User: The target is protein phosphatase 2C from Eubacterium, possibly a single domain of it.

Target sequence: MDSVKITYDSITDIGKRKNNEDRLLCIHKERDKGTFAVFAVADGVGGRPRGENASTIVMNEVKLWAKKMFYQSEEDTIDPLKELQRLIKCANTHVFNYGVKNGIHPGSTLTMLLFYDSAIYLAHVGDSVAYQIENGFSYKISDDHIGYRGKKKGLTSCIGTREKVNVIQTRKLKANLPTVFFIGSDGIFNTLQINRYIEPLMNEKKGVLSEIVKNIRAEGETDNATGIVIKVRKNGQ

Starting nanobody, numbered sequentially: QVQLQESGGGLVQPGGSLRLSCAASGTISVINPDGWYRQAPGKERELVASINFDGSTKYAESVEGRFTISRDNVKNTLYLQMNSLKPEDTAMYYCRDDLDDSWGQGTQVTVSS

Backbone model:
């Protein structure tokens, strides 16, 4: 993918919870080799009472990793898919060790987009969601790491609750520009009818994220709700 | 959006010292401030000091030997120790997280007799 122009917006809303256990990160820089960008959402889960500590640890690891990736020599050969796997495994170790030291089992999801050397990559663990919107259609590009035991919904993969992450989704994405990515915690997507928002998301309508949050609250969503929308277009259009 | 908050500015006599601090406010976005900048009235904002992820530092020529940047990774706080202050150091001082292009609101340093 050649030179691109990126615009983005983000939102986080605590809802009716006492604490916001979601974390977000938006990094957008230009390099000689092209755009470097990281967009990530982490949703703190389980391990009462410390979900926000796990999502903070995960996002801290993502940001330190991003600094390393951005400031590395352009002469180095880097495989972004392998580096994303390493990042998540390292974040898992840090959250797991935190949990062991404190006698708890906190965890976090992570859904992340990386723009690196003219390509776009997804890294994903958990039940947050990523959509790609292109040519009037929405495509869910994240796998749901969710299972059921009776009535109870639970994560089948999570960062930090076990010594090893069960499943890590990493993938190089294809995009015909212009394209929009919409990533967020399950508070955004539990009640969202994505098809209602295709056109305003594609057109970068001001306040679309605030409107989404308003509408999901009217539908009864009470959880922390965090989302990032990213529009990607050819540079110089 | 990232929020950074500077503190420690004030009025000081020439030859005096001040220590600036920069901390992230809020809990949602991860913030790692790594640079101090300043802007005097009628001038462009300029880099004063930066500290890289590996601990290496960089200083403007006009402050080298007098200012020291440091970071407390546990507190996630950036510091600027300013010694041997001169009237030319009078400016609004800002901290920045370079990677996410986030700026603080600034703290005023005034060096005056």
């Amino acid at each position: 993918m050649d030179s691109v122009k990126i615009t983005y917006d983000s939102i986080t809303d605590i809802g009716k919870r006492k604490n916001n256990e979601d974390r977000l990160l938006c990094i957008h820089k230009e390099r000689d080799k092209g755009t470097f960008a990281v967009f990530a959402v982490a949703d703190g889960v389980g391990g009462r009472p410390r979900g926000e500590n796990a999502s903070t640890i995960v996002m801290n690891e993502v940001k330190l990793w991003a600094k390393k990736m951005f400031y590395q020599s352009e002469e180095d050969t880097i495989d972004p898919l392998k580096e994303l796997q390493r990042l998540i495994k390292c974040a898992n170790t840090h959250v797991f060790n935190y949990g062991v030291k404190n006698g708890i089992h906190p965890g976090s999801t992570l859904t992340m987009l990386l723009f690196y050397d003219s390509a776009i990559y997804l890294a994903h663990v958990g039940d947050s969601v990523a959509y790609q919107i292109e040519n009037g259609f929405s495509y869910k590009i994240s796998d749901d790491h969710i299972g059921y035991r009776g009535k109870k919904k639970g994560l089948t993969s999570c960062i930090g609750t076990r010594e090893k992450v069960n499943v890590i989704q990493t993938r190089k994405l294809k995009a015909n520009l212009p394209t929009v990515f919409f990533i967020g915690s399950d508070g955004i997507f539990n009640t969202l009818q994505i098809n209602r928002y295709i056109e305003p998301l594609m057109n970068e309508k001001k306040g679309v994220l605030s409107e989404i949050v308003k509408n999901i609250r009217a539908e009864g969503e009470t959880d922390n709700a965090t989302g990032i929308v990213i529009k990607v277009r050819k540079n110089g259009q | 959006q990232v929020q950074l908050q500077e503190s420690g500015g004030g009025l000081v006599q020439p030859g005096g010292s001040l220590r600036l601090s920069c901390a992230a406010s809020g809990t949602i976005s991860v913030i790692n401030p790594d640079g101090w900048y300043r802007q005097a009235p009628g001038k462009e904002r300029e880099l004063v000091a930066s500290i890289n992820f590996d601990g290496s530092t960089k200083y403007a020529e006009s402050v080298e030997g007098r200012f020291t940047i440091s970071r407390d990774n546990v507190k996630n706080t950036l510091y600027l120790q300013m010694n041997s202050l001169k009237p030319e150091d009078t400016a609004m001082y800002y901290c920045r997280d370079d990677l996410d292009d986030s700026w603080g609101q600034g703290t005023q340093v005034t060096v005056s007799s």

None of these binders has been made or tested, so all structures and binding effects are predictions.

Is Leu99Tyr, in the binder's CDR3, bad news for binding?

Expert: Yes, it is predicted to be bad news. Neither version docks convincingly, so contacts cannot explain the drop. The starting nanobody remains the template.

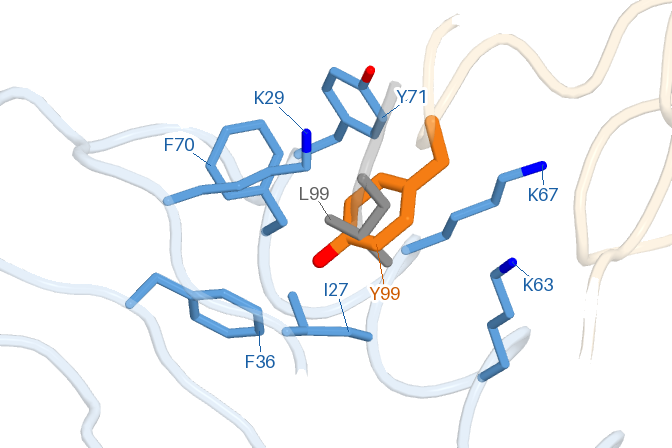
Leu99Tyr near target Ile27, Phe70 and Tyr71, with the old side chain gray, the new one orange and target residues blue. Dashes in these pictures mark polar contacts in a single prediction; the discussion ignores those that don't recur across predictions.

User: Estimate whether Ile28Leu, in CDR1, improves, impairs or maintains binding.

Expert: It likely maintains predicted binding. Moving the side chain's branch point leaves the nanobody without a reliable placement, and the template keeps Ile28.

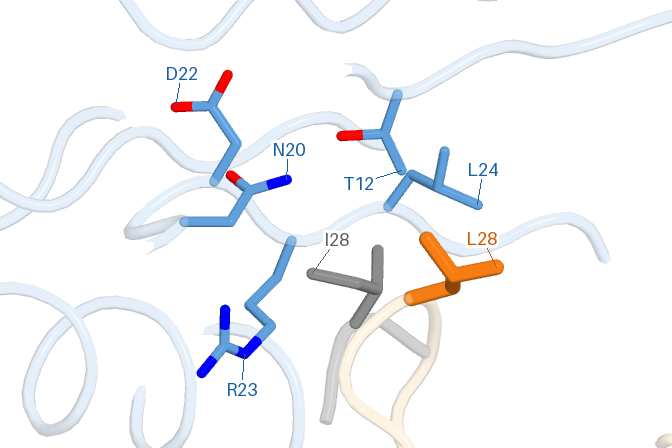
Ile28Leu near target Thr12, Asn20 and Leu24.

User: How would binding shift if the binder took on Ile28Tyr?

Expert: Modelled binding would probably not shift. An aromatic ring here also leaves the docking unresolved, so the template stands.

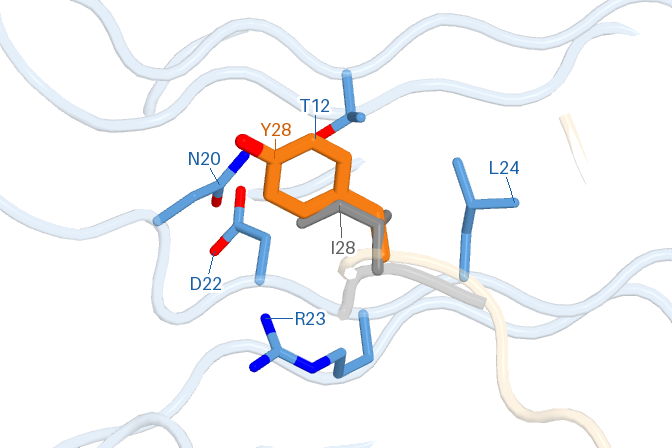
Ile28Tyr beside target Thr12, Arg23 and Leu24.

User: Any binding benefit from Leu99Ile?

Expert: Yes, a predicted benefit, and this becomes the template. The nanobody now has a defined placement, with Ile99 against target Ile27, Lys63, Lys67, Phe70 and Tyr71. Isoleucine branches closer to the backbone than leucine, which may better fit this patch of hydrophobic side chains and lysine stems.

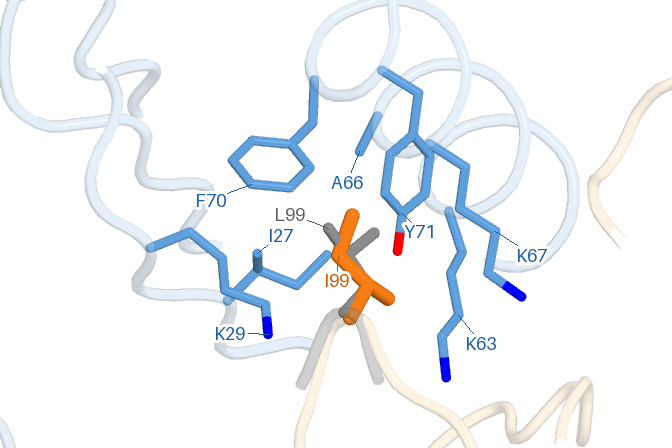
Leu99Ile among target Ile27, Lys67, Phe70 and Tyr71.

User: Say whether combining Ile28Asp and Val30Ser in CDR1 with Asp97Asn in CDR3 raises binding.

Expert: It doesn't; predicted binding falls sharply and the docking becomes uncertain. In the template, which stays, Ile28 rests against target Thr12, Asn20 and Leu24, Val30 against target Met59 and Asn60, and Asp97 forms salt bridges with target Lys63 and Lys67. Losing hydrophobic packing, charge pairing or both could be responsible.

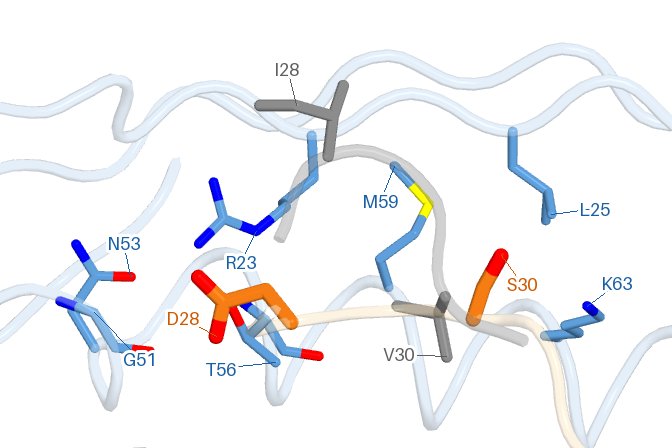
Val30Ser and Ile28Asp, overlaid on the earlier design's pose, near target Arg23, Thr56 and Met59.

User: Evaluate Asp97Glu: better binder, worse binder or equivalent?

Expert: A better binder by prediction, and the new template. Glu97 keeps the salt bridges to target Lys63 and Lys67 and also packs against both, plausibly thanks to its extra methylene. The backbone hydrogen bond to target Lys29 passes from binder Asp98 to Ile99, and binder Arg96 no longer holds its positive charge near that lysine.

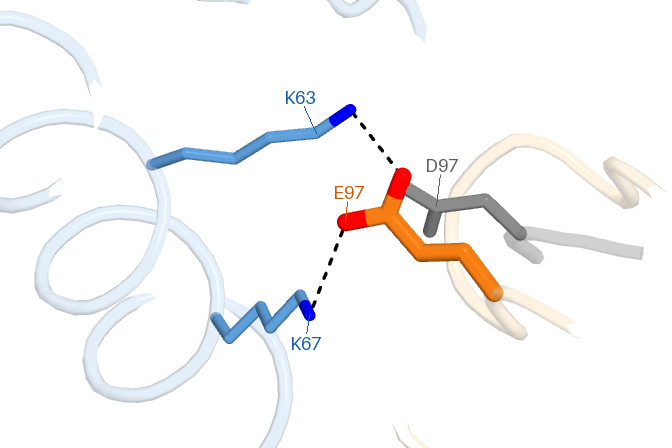
Asp97Glu with target Lys63 and Lys67.

User: Is Thr27Trp, in CDR1, bad news for binding?

Expert: Yes, very bad news in the prediction. The template's Thr27 makes a backbone hydrogen bond to target Arg23, whereas the tryptophan design finds no dependable placement. The indole may be too bulky here, and it is not adopted.

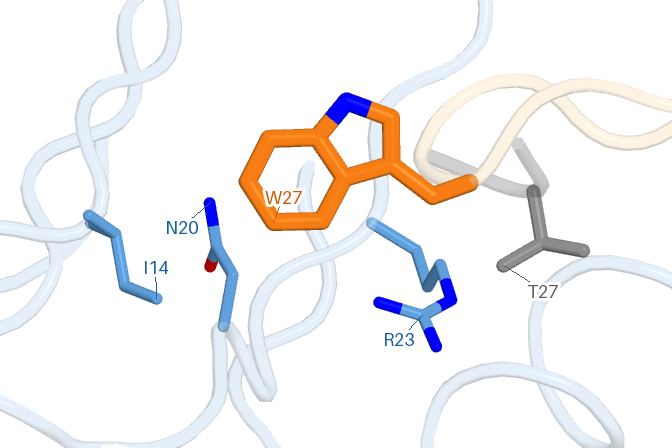
Thr27Trp near target Ile14, Asn20 and Arg23.

User: Estimate what Phe53Asp, in CDR2, together with Ile99Leu does to binding.

Expert: The pair likely impairs modelled binding severely, leaving no clear docking. Binder Phe53 had lain against target Lys67 and Lys68, and Ile99 against target Ile27, Lys67 and Phe70. Aspartate complements lysine's charge but lacks the ring's packing surface. Either mutation could be to blame, and neither is kept.

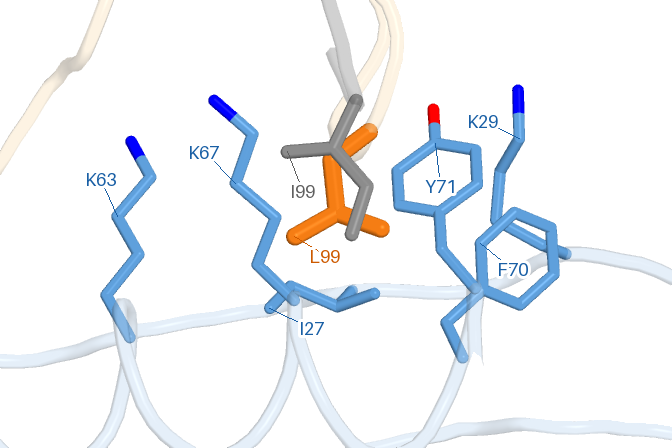
Ile99Leu near target Ile27, Lys67 and Phe70.

User: How would binding shift with Phe53Tyr plus Asp101Glu in CDR3?

Expert: It is expected to strengthen, and both enter the template. Tyr53 preserves the packing against target Lys67 and Lys68 and also reaches target Tyr71. Binder Asp101 had no lasting contact, while the longer Glu101 forms a salt bridge with target Lys29. Either gain may account for the improvement.

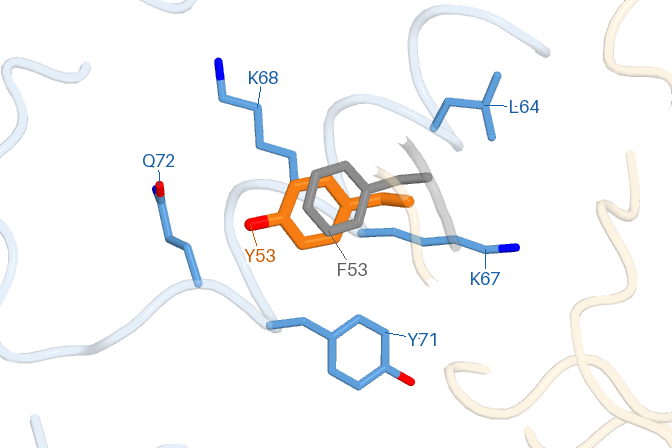
Phe53Tyr beside target Lys67, Lys68 and Tyr71.

User: Any binding benefit from Tyr53Gln?

Expert: None. It is a predicted liability, so Tyr53 stays. Glutamine still touches target Lys67 but gives up Lys68 and Tyr71, and binder Ile99 also loses target Tyr71. A broad ring seems to cover this helix surface better than a narrow polar chain.

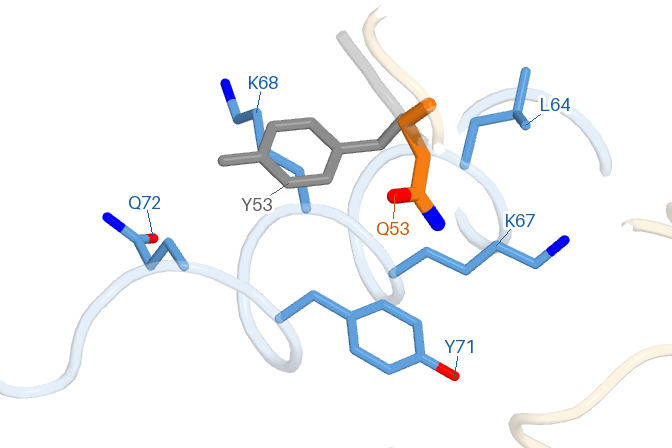
Tyr53Gln beside target Lys67, Lys68 and Tyr71.

User: Say whether Val30Leu and Asp34Asn in CDR1, with Asp100Trp in CDR3, raise binding.

Expert: They don't; computed binding drops steeply, with no trustworthy placement. The design removes the charges behind two salt bridges, binder Asp34 to target Lys67 and binder Asp100 to target Lys63. It also reshapes the side chain lying against target Met59 and Asn60. The lost charges are plausible culprits, though no mutation is isolated. The template is unchanged.

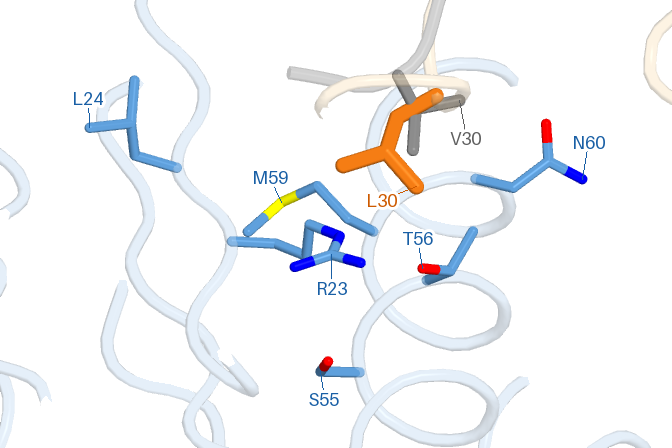
Val30Leu, overlaid on the earlier design's pose, near target Thr56, Met59 and Asn60.

User: Evaluate Ile28Val with Asn32Leu, both in CDR1: better, worse or equivalent?

Expert: Better, as modelled, and both carry forward. Asn32 leaned only on target Lys63; Leu32 adds target Asn60 and Leu64 and keeps the backbone hydrogen bond to target Lys67. Val28 retains isoleucine's packing partners, and binder Val28 and Val30 both hydrogen-bond, backbone to backbone, with the target strand at Leu24. These gains apparently outweigh Val30 losing target Asn60 and Ile99 losing target Tyr71.

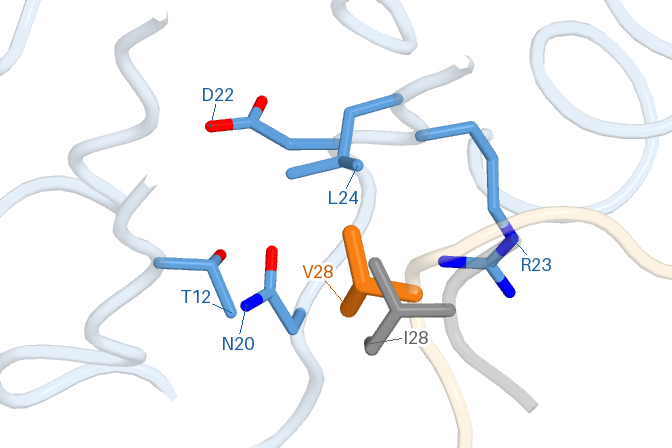
Ile28Val among target Thr12, Asn20, Arg23 and Leu24.

User: Is Leu32Gln with Ile99Trp bad news for binding?

Expert: Yes, the prediction is worse, and the template stays. Gln32 hydrogen-bonds to target Asn60 but loses the packing on target Lys63 and the backbone bond to Lys67. Trp99 adds target Ala66 and Tyr71, yet binder Glu97 stops packing against target Lys63 and Lys67. The new contacts may come at the expense of the fit around those lysines.

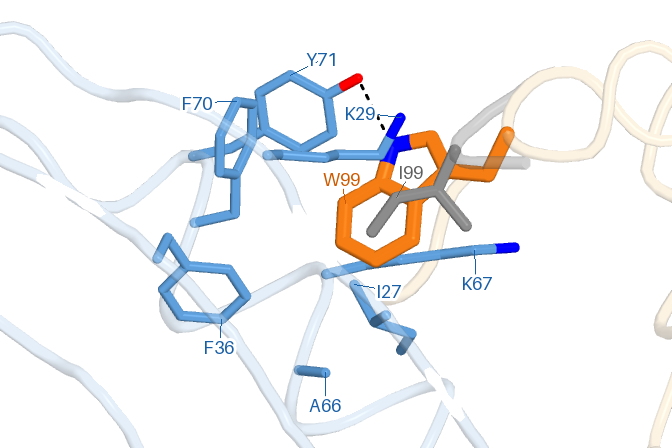
Ile99Trp among target Ile27, Ala66, Phe70 and Tyr71.

User: Estimate the combined effect of Thr27Asp, Ser29Tyr and Ile31Val in CDR1.

Expert: They likely improve predicted binding, and all join the template. Thr27 only grazed target Arg23, whereas Asp27 packs against it and makes a backbone hydrogen bond, perhaps helped by the opposite charges. Ser29 merely brushed target Leu24; Tyr29 lies against it and hydrogen-bonds to target Ser10. Binder position 31 has little contact with target Lys63 either way.

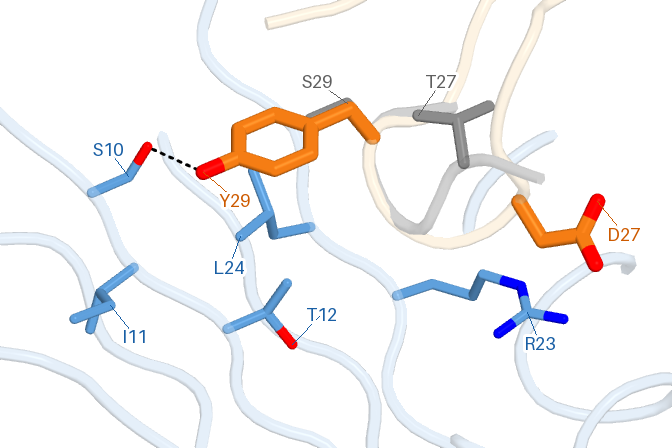
Ser29Tyr and Thr27Asp near target Ser10, Arg23 and Leu24.

User: How would binding shift with Val30Ile?

Expert: Computed binding would probably not shift. Isoleucine keeps valine's backbone hydrogen bonds and its packing against target Arg23 and Met59, adding target Thr56 and Lys63. The extra contact brings no evident advantage, so the template retains Val30.

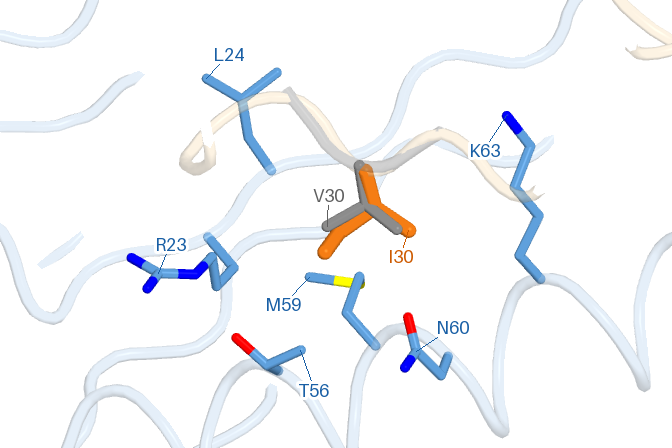
Val30Ile among target Arg23, Thr56, Met59 and Lys63.

User: Any binding benefit from Asp27Thr, Glu97Asp and Ile99Leu together?

Expert: None; they are a predicted liability and are set aside. Thr27 keeps the backbone bond to target Arg23 without the packing, and Asp97 keeps the salt bridges to target Lys63 and Lys67, also without packing. Leu99 gains target Lys63 and Ala66 but loses Tyr71, while binder Leu32 loses target Asn60. Leucine at 99 can therefore dock in this background, and the cost may be spread across positions.

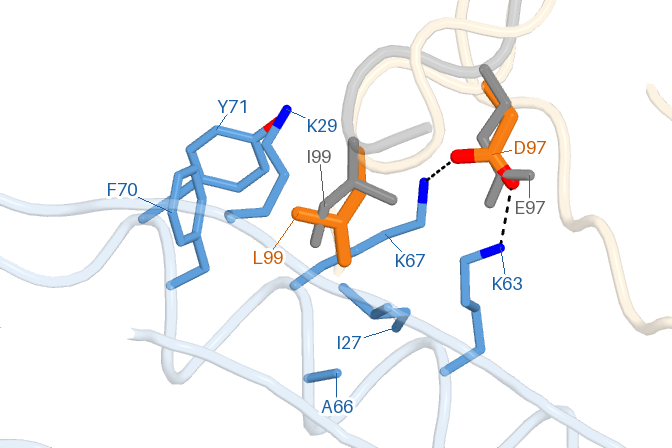
Ile99Leu and Glu97Asp near target Lys63, Lys67, Phe70 and Tyr71.

User: Say whether Asp27Thr, Tyr29Ser and Glu97Asp raise binding.

Expert: They don't; they lower it in the model, and the template holds. Thr27 and Ser29 scarcely reach target Arg23 and Leu24, and the hydrogen bond to target Ser10 disappears. Asp97 again pairs with target Lys63 and Lys67 without packing against them. With Ile99 intact, these losses appear sufficient to hurt.

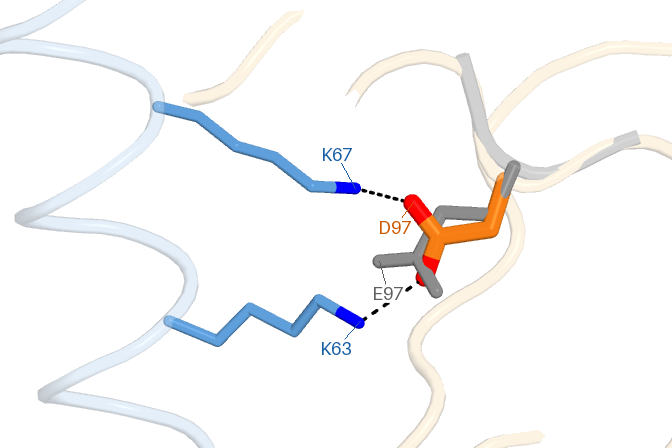
Glu97Asp with target Lys63 and Lys67.

User: Which design is best overall, and what does this target want from a binder?

Expert: The best carries Thr27Asp, Ile28Val, Ser29Tyr, Ile31Val, Asn32Leu, Phe53Tyr, Asp97Glu, Leu99Ile and Asp101Glu. It is predicted to bind far better than the start, with a confidently modelled interface.

Its sequence: QVQLQESGGGLVQPGGSLRLSCAASGDVYVVLPDGWYRQAPGKERELVASINYDGSTKYAESVEGRFTISRDNVKNTLYLQMNSLKPEDTAMYYCREDIDESWGQGTQVTVSS

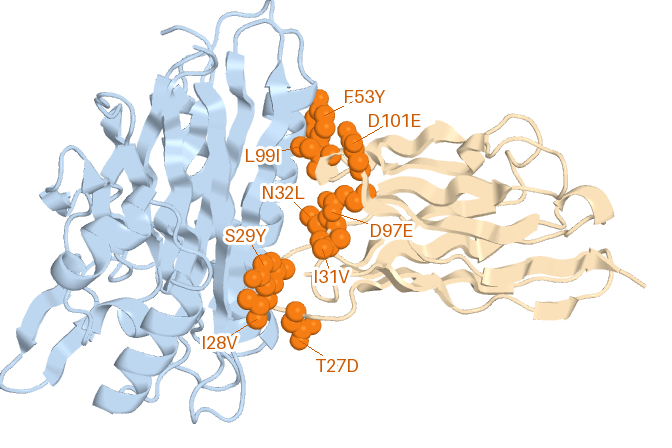
The whole final complex, with the target pale blue, the binder pale orange and side chains that differ from the start as orange spheres.

The predictions favor acidic side chains facing the target's lysines: binder Asp34 at Lys67, Asp100 at Lys63, Glu101 at Lys29, and Glu97 at both Lys63 and Lys67, where glutamate outperforms aspartate. They also favor isoleucine at binder position 99, against target Ile27, Phe70 and Tyr71, and an aromatic ring at binder position 53, over target Lys67 and Lys68. Single mutations support the preferences at 53, 97 and 99.

In CDR1, where the gains come from combined mutations, the predictions favor compact hydrophobic residues at 28 and 30, whose backbones pair with target Leu24. Around them, binder Asp27 meets target Arg23, Tyr29 spans target Ser10 and Leu24, and Leu32 covers target Asn60, Lys63 and Leu64.

They disfavor tryptophan at binder position 27, glutamine at 53, and designs that neutralize the interface acids or put a large aromatic at 99, although the evidence on acids and on Trp99 involves accompanying mutations. Added contacts alone do not guarantee better predicted binding, particularly when the packing around target Lys63 and Lys67 loosens.